Biochemist: How does a nanobody grip a site that mixes exposed strand backbone, acidic side chains and a hydrophobic patch beside a helix?

Structural biologist: It has to pair the polar groups while covering the greasy ones. That is the problem posed by this ubiquitin-like domain-containing protein from Chloracidobacterium. All structures and binding effects here are computed, not measured.

Biochemist: The target sequence is: MSDVDITFRNENNGKEVEVTVSDDMTADAILRNLVEAGVIPNIPGATLVFRNMQLRPNQTLAQAGIVSGDTIGIFLNTRGGSAERRGQPAMGCPPRPLGA

The starting nanobody is: QVQLQESGGGLVQAGGSLKLSCTASGLTSGIYALGWFRQIARKKREFVASINLRDGSTNYLDSVKGRFIISRDDAKNTLYLQMNSLKPEDTAVYYCAAGTNPDLPSSRGRIIYWGQGTQVTVSS

Predicted starting complex, target first:
């Protein structure tokens, strides 16, 4: 495994963060770390995009051909910004309130 | 969102002192360590010092032990690096870093988040 120096760009607000990360980390693990660090909010459906291709959850940075100096986009699913309410149903259904 | 902003760099003569500051805003429970790294030209960033946010323990690069002191002010969310007895070989860009790994020199399976850097130049 090798460490890579990359930039994550939040495509919703254009903010960037420079990081060092092991290239054997998967897209899912990276997204969890970004949420834990407070770089992005905990919103289901967030994805990593490199060269206009979405990384699969189990795909590593190495498998995606990502090297130091690359920029990876973060896309947050912010459609219907109220859709991420506690107890919300699956995508495409109206939210079901819980004790509201 | 975690944001790291360094300050306090500058030009100083050998034997002198500087105190670096890093304002670390947006820290979450997922950040386990803060620290300082330095980078000379096109080399990889070199670990300098870290502080574990859970137990306050510190770790230092051997060549700076006894000369550099890492500390933090929790009320101001500010990390400090007091650099004493500076030598020309300490000349570098110093980066504040935040890690989700409590062993900040290691990035194994975790991410290190960088600030923008502050230049320290030790003359003569």
């Amino acid at each position: 495994m090798s460490d890579v120096d990359i930039t994550f760009r939040n495509e919703n607000n254009g903010k960037e963060v420079e990081v060092t990360v092991s290239d054997d980390m998967t897209a899912d693990a990276i997204l969890r770390n970004l949420v834990e660090a407070g770089v992005i909010p905990n919103i289901p459906g967030a994805t990593l995009v490199f060269r206009n291709m979405q990384l699969r959850p189990n795909q590593t940075l190495a498998q995606a051909g990502i090297v130091s100096g690359d920029t990876i986009g973060i896309f947050l699913n912010t459609r219907g910004g109220s859709a991420e309410r506690r107890g919300q149903p699956a995508m495409g259904c109206p939210p079901r309130p819980l004790g509201a | 969102q975690v944001q790291l902003q360094e300050s306090g760099g500058g030009l100083v003569q050998a034997g002198g002192s500087l105190k670096l500051s890093c304002t670390a805003s947006g820290l979450t429970s997922g950040i386990y360590a803060l620290g300082w790294f330095r980078q000379i030209a096109r080399k990889k960033r070199e670990f300098v010092a870290s502080i574990n946010l859970r137990d306050g323990s510190t770790n230092y690069l051997d060549s700076v032990k006894g000369r550099f002191i890492i500390s933090r002010d929790d009320a101001k969310n500010t990390l400090y690096l007091q650099m004493n007895s500076l030598k020309p070989e300490d000349t570098a860009v110093y980066y504040c870093a935040a890690g989700t790994n409590p062993d900040l020199p290691s990035s194994r399976g975790r991410i290190i988040y960088w600030g923008q850097g502050t230049q320290v130049t030790v003359s003569s």

Numbering runs sequentially along each chain, with no antibody scheme. Each candidate is compared with its parent, the best design so far. Where does G109F land?

Structural biologist: Far below the parent in predicted binding. The binder's Gly109, in CDR3, only grazes target Met25, and with phenylalanine no reliable pose emerges. The loop may need glycine's small size or backbone freedom.

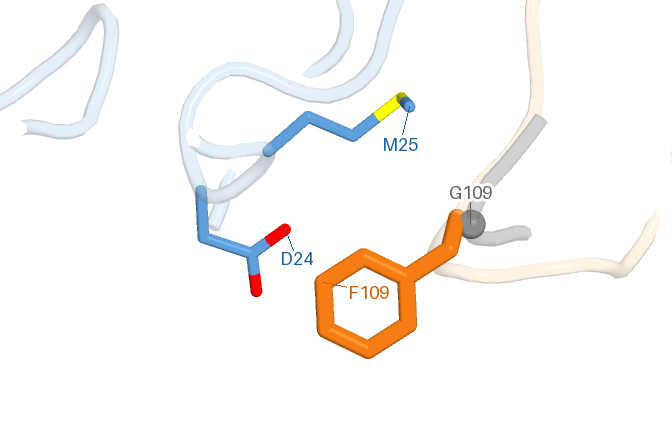
G109F near target Asp24 and Met25, with the old side chain gray, the new one orange and target residues blue. Only one of the repeated predictions is pictured each time, with dashes for its possible hydrogen bonds; the text counts only contacts that most of the models share.

Biochemist: Does S107E bind the target better or worse than the parent?

Structural biologist: Much worse, by prediction. Ser107 in CDR3 hydrogen-bonds to target Asp3, whereas glutamate finds no lasting contact. An acid facing another acid is probably repelled.

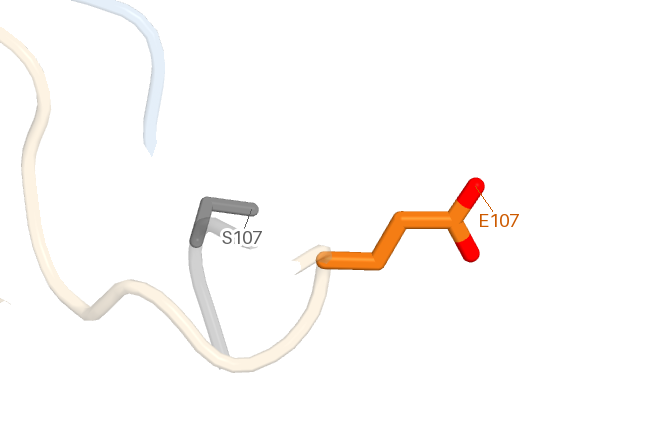
S107E, with the old binder overlaid on the new pose and no target residue near enough to draw.

Biochemist: Should I worry about P102S/R108S?

Structural biologist: Yes, binding is predicted to worsen. CDR3 position 102 holds no steady contact either way, while Ser108 packs against target Met1, which arginine only brushed. Despite gains elsewhere, the binder's Ser107 loses its bond to Asp3 and Tyr113 its bond to the target's Asn33 backbone. Neither mutation can be blamed separately.

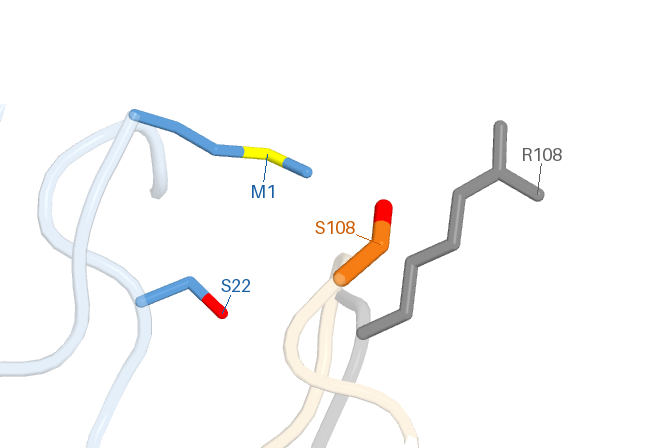
R108S with target Met1 and Ser22.

Biochemist: With S107L/Y113Q as the only difference, would binding stay the same?

Structural biologist: No, it is expected to fall sharply, and there is no trustworthy pose. Leucine cannot make serine's bond to Asp3. Glutamine replaces a CDR3 ring that covers target Val19, Leu34, Ala37 and Val39, and a polar amide may suit that patch poorly. Either could be responsible.

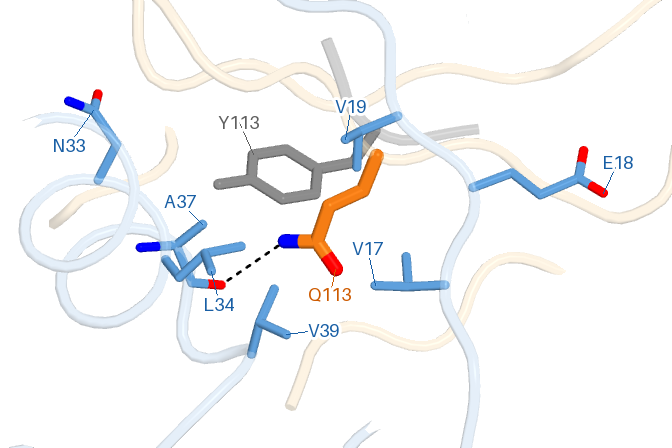
Y113Q with target Val17, Val19, Leu34, Ala37 and Val39 among the residues drawn.

Biochemist: Does I112L compromise binding?

Structural biologist: Yes, in the model it does. Both residues pair their CDR3 backbone with target Thr20, and the binder's Arg110 even gains a salt bridge to Asp3, so the contacts don't explain it. Perhaps beta-branched isoleucine better supports the strand shape.

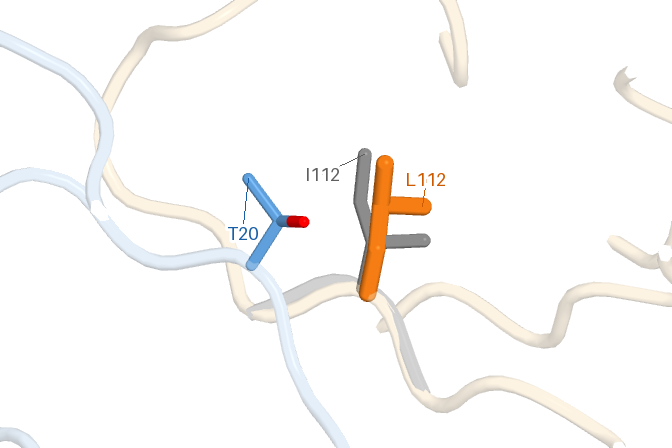
I112L with target Thr20.

Biochemist: Does the I111V candidate bind less well?

Structural biologist: Yes, far less well by prediction, with no dependable pose. Ile111 in CDR3 nestles among target Val19, Val21, Met25, Ile30 and Asn33, between strand and helix. Valine is one carbon smaller and probably underfills that hollow.

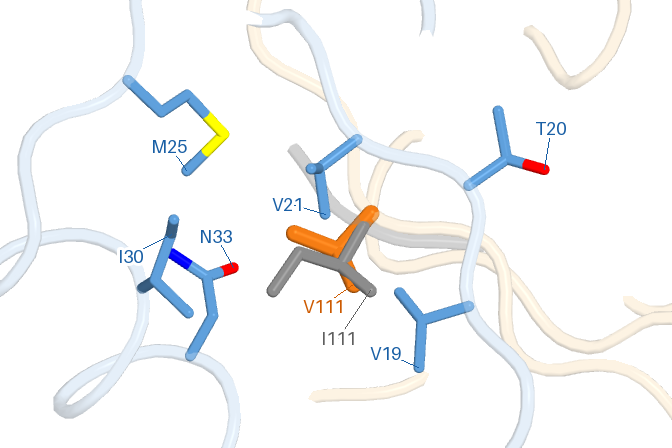
I111V with target Val19, Thr20, Val21, Met25, Ile30 and Asn33.

Biochemist: Where does L34M/T100L land?

Structural biologist: Above the parent in predicted binding, so both mutations carry forward. The binder's position 34, in CDR1, has no stable target contact before or after. In CDR3, Thr100 trades a hydrogen bond to target Asn33 for leucine packing across Asn33, Glu36 and Ala37. Covering more helix plausibly helps, though this pair alone can't assign credit.

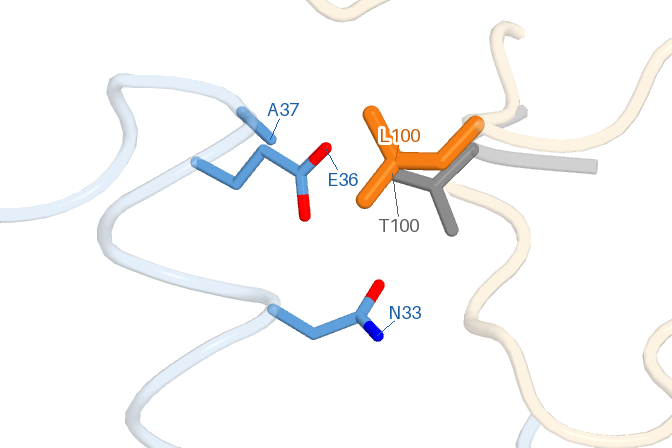
T100L with target Asn33, Glu36 and Ala37.

Biochemist: Is binding better or worse with S107P?

Structural biologist: Worse, the prediction says. Proline has no hydroxyl to offer target Asp3, and in this parent it makes no persistent contact to compensate.

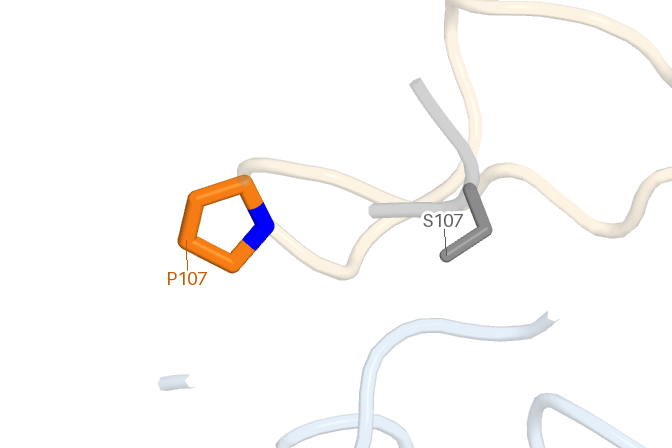
S107P, with the old binder superposed on the new pose and no target residue close enough to show.

Biochemist: Is L100T/G109N cause for concern?

Structural biologist: Yes, weaker binding is expected. Threonine gives up leucine's helix packing and just skims target Asn33, while Asn109 loses glycine's light touch on Met25 and Asn33. Both could contribute.

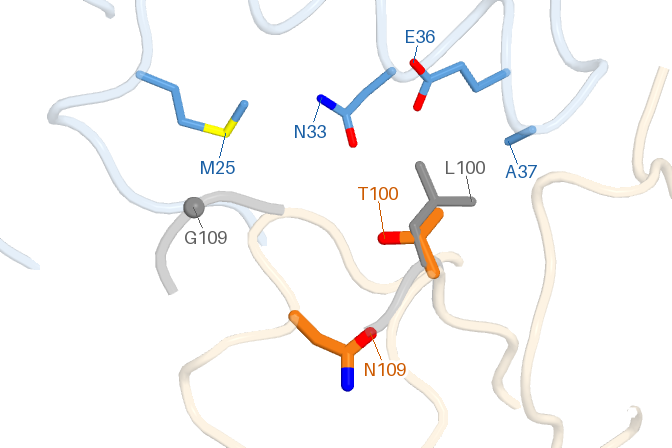
L100T/G109N with target Met25, Asn33, Glu36 and Ala37.

Biochemist: Would binding hold steady with I31A/I111V?

Structural biologist: No, the computed drop is large. Ala31 in CDR1 loses isoleucine's contact with target Ala37, and Val111 no longer reaches target Ile30. That fits the underfilled hollow inferred for I111V alone, but leaves Ala31's share uncertain.

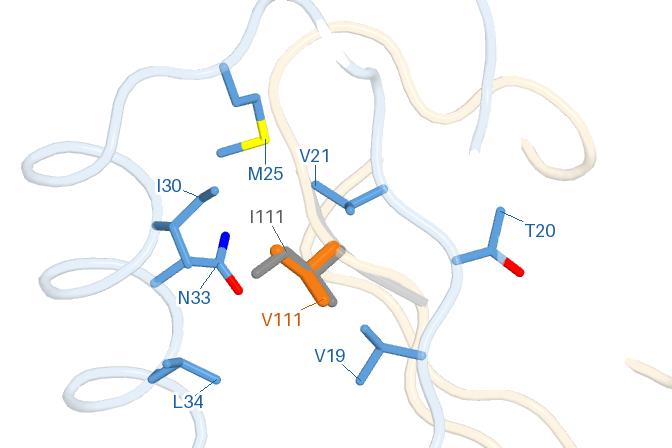
I111V with target Val19, Val21, Met25 and Ile30 among its neighbors.

Biochemist: Does G26H/G109A impair binding?

Structural biologist: Yes, severely, in the prediction. His26 in CDR1 loses glycine's faint contact with target Ala37 and Gly38, while Ala109 grazes Met25 and Asn33 as before. Such small contact changes hardly explain it; either glycine may permit a backbone shape its replacement resists.

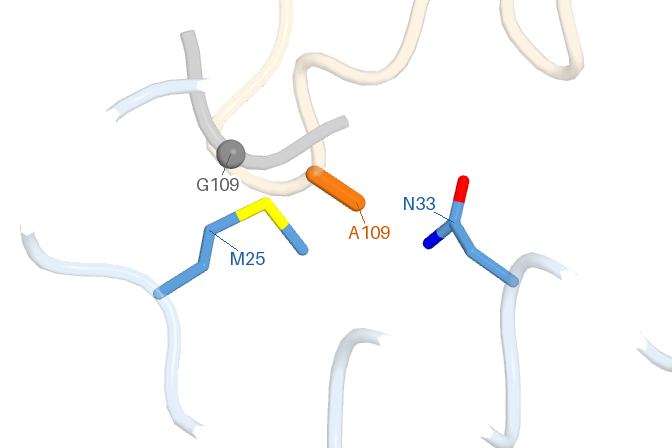
G109A with target Met25 and Asn33.

Biochemist: Does S107Y/Y113V bind less well than the parent?

Structural biologist: No, it is predicted to bind better and becomes the parent. Tyr107 keeps the hydrogen bond to target Asp3 and adds packing on Asp3 and Thr20. Val113 only skims the patch that tyrosine covered and loses the Asn33 backbone bond. Meanwhile, the binder's Ile111 exchanges target Ile30 for Leu34, framework Arg45 gains a salt bridge to Asp5, and framework Trp114 stops packing on Thr20. The interface seems to settle differently.

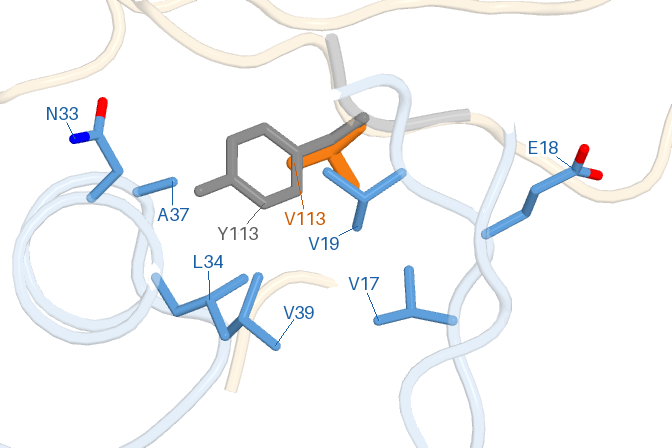
Y113V with target Val17, Val19, Asn33, Leu34, Ala37 and Val39 among the residues drawn.

Biochemist: Where does Y32K/V113Y fall?

Structural biologist: Far below the parent in predicted binding. Tyr113 recovers its packing and backbone bond, and Ile111 switches back to target Ile30, while the binder's Val2 loses its packing on Gly38. CDR1 position 32 has no steady target contact with either residue. Lysine might disturb the binder's own loops, but the two effects aren't separated.

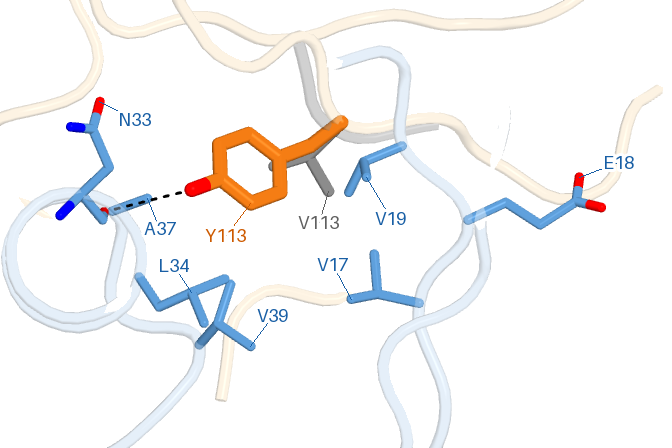
V113Y with target Val17, Val19, Asn33, Leu34, Ala37 and Val39 among its neighbors.

Biochemist: Tell me whether Y107P leaves the nanobody holding the target more or less tightly than the parent.

Structural biologist: More tightly, by prediction, so it is kept. Proline gives up the hydrogen bond and Thr20 contact but rests against target Asp3, and the binder's Trp114 packs on Thr20 again. Proline lost to serine when 113 was tyrosine, so its rigid ring may suit only the loop arrangement that comes with Val113.

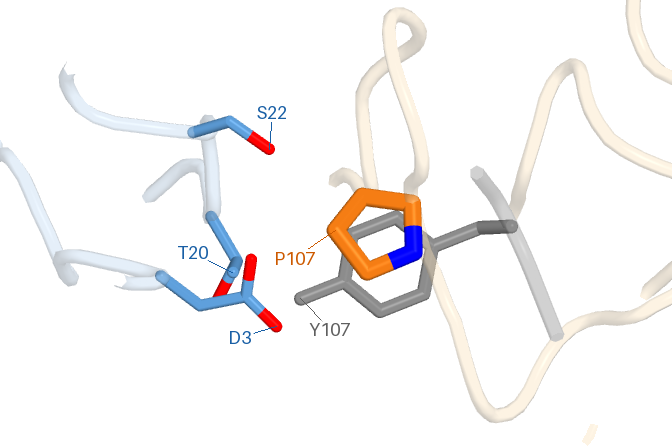
Y107P with target Asp3, Thr20 and Ser22.

Biochemist: Should L100T worry me?

Structural biologist: Yes, modelled binding weakens. Threonine hydrogen-bonds to target Asn33 and still touches Ala37, but loses the packing on Asn33 and Glu36. The binder's Arg110 also loses its bond to Asn33. This single reversal shows that leucine itself helps, probably by covering more of the helix.

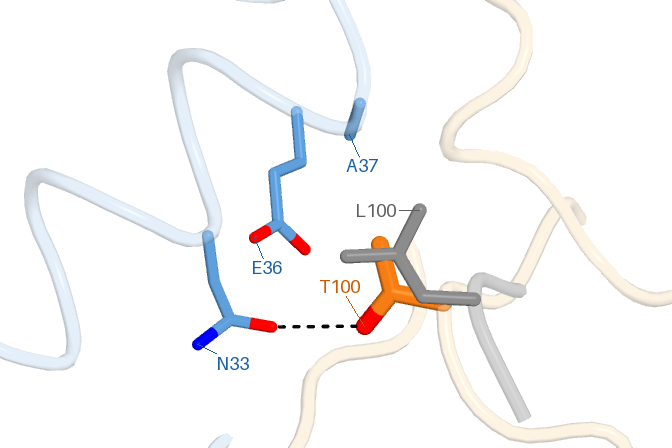
L100T with target Asn33, Glu36 and Ala37.

Biochemist: Would R110K alone leave binding unchanged?

Structural biologist: No, it is predicted to decrease. Lysine keeps this CDR3 position's salt bridge to target Glu36 but loses the hydrogen bond to Asn33. Arginine's branched guanidinium group seems better able to serve both partners.

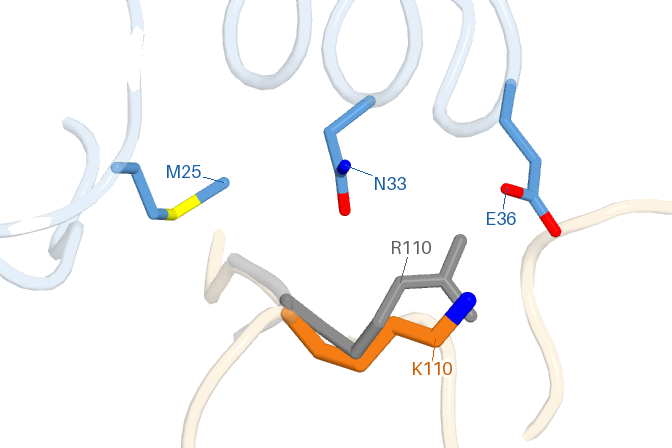
R110K with target Met25, Asn33 and Glu36.

Biochemist: Which design comes out best overall?

Structural biologist: The one carrying L34M/T100L/S107P/Y113V, with a confidently modelled interface and far better predicted binding than the start. Its sequence is: QVQLQESGGGLVQAGGSLKLSCTASGLTSGIYAMGWFRQIARKKREFVASINLRDGSTNYLDSVKGRFIISRDDAKNTLYLQMNSLKPEDTAVYYCAAGLNPDLPSPRGRIIVWGQGTQVTVSS

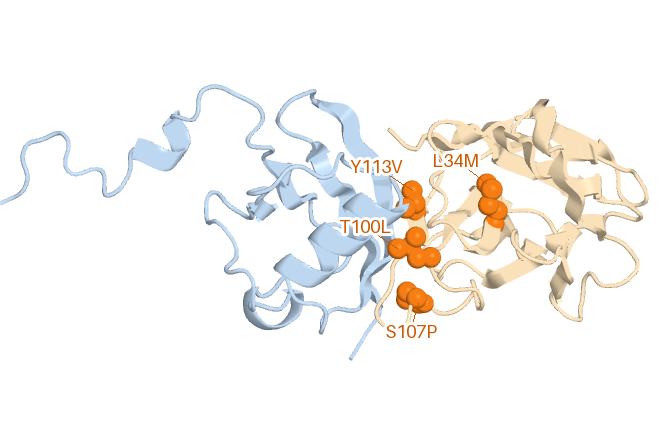
The final complex, with the target pale blue, the binder pale orange and side chains that differ from the start as orange spheres.

Biochemist: So what does this target want from a binder?

Structural biologist: The predictions favor an interface built mainly around CDR3. Ile111 fills the hollow between strand and helix, Leu100 covers the helix, and Arg110 engages target Asn33 and Glu36. The backbones of Ile112 and Trp114 pair with target Thr20 and Glu18. Around these sit contacts never tested individually: Arg45 with target Asp5 and Glu18, Thr28 and Ile31 with the helix end, and the binder's first two residues with Gly38 and Val39.

They also favor Pro107 together with a small hydrophobic Val113. The two Pro107 candidates differ only at 113, and the valine version comes out ahead despite fewer contacts there. They disfavor an acid at 107 facing Asp3, a smaller side chain at 111, leucine at 112, threonine at 100 and lysine at 110. Gly109 is best left alone, since every candidate replacing it fares worse, although only phenylalanine is tested by itself.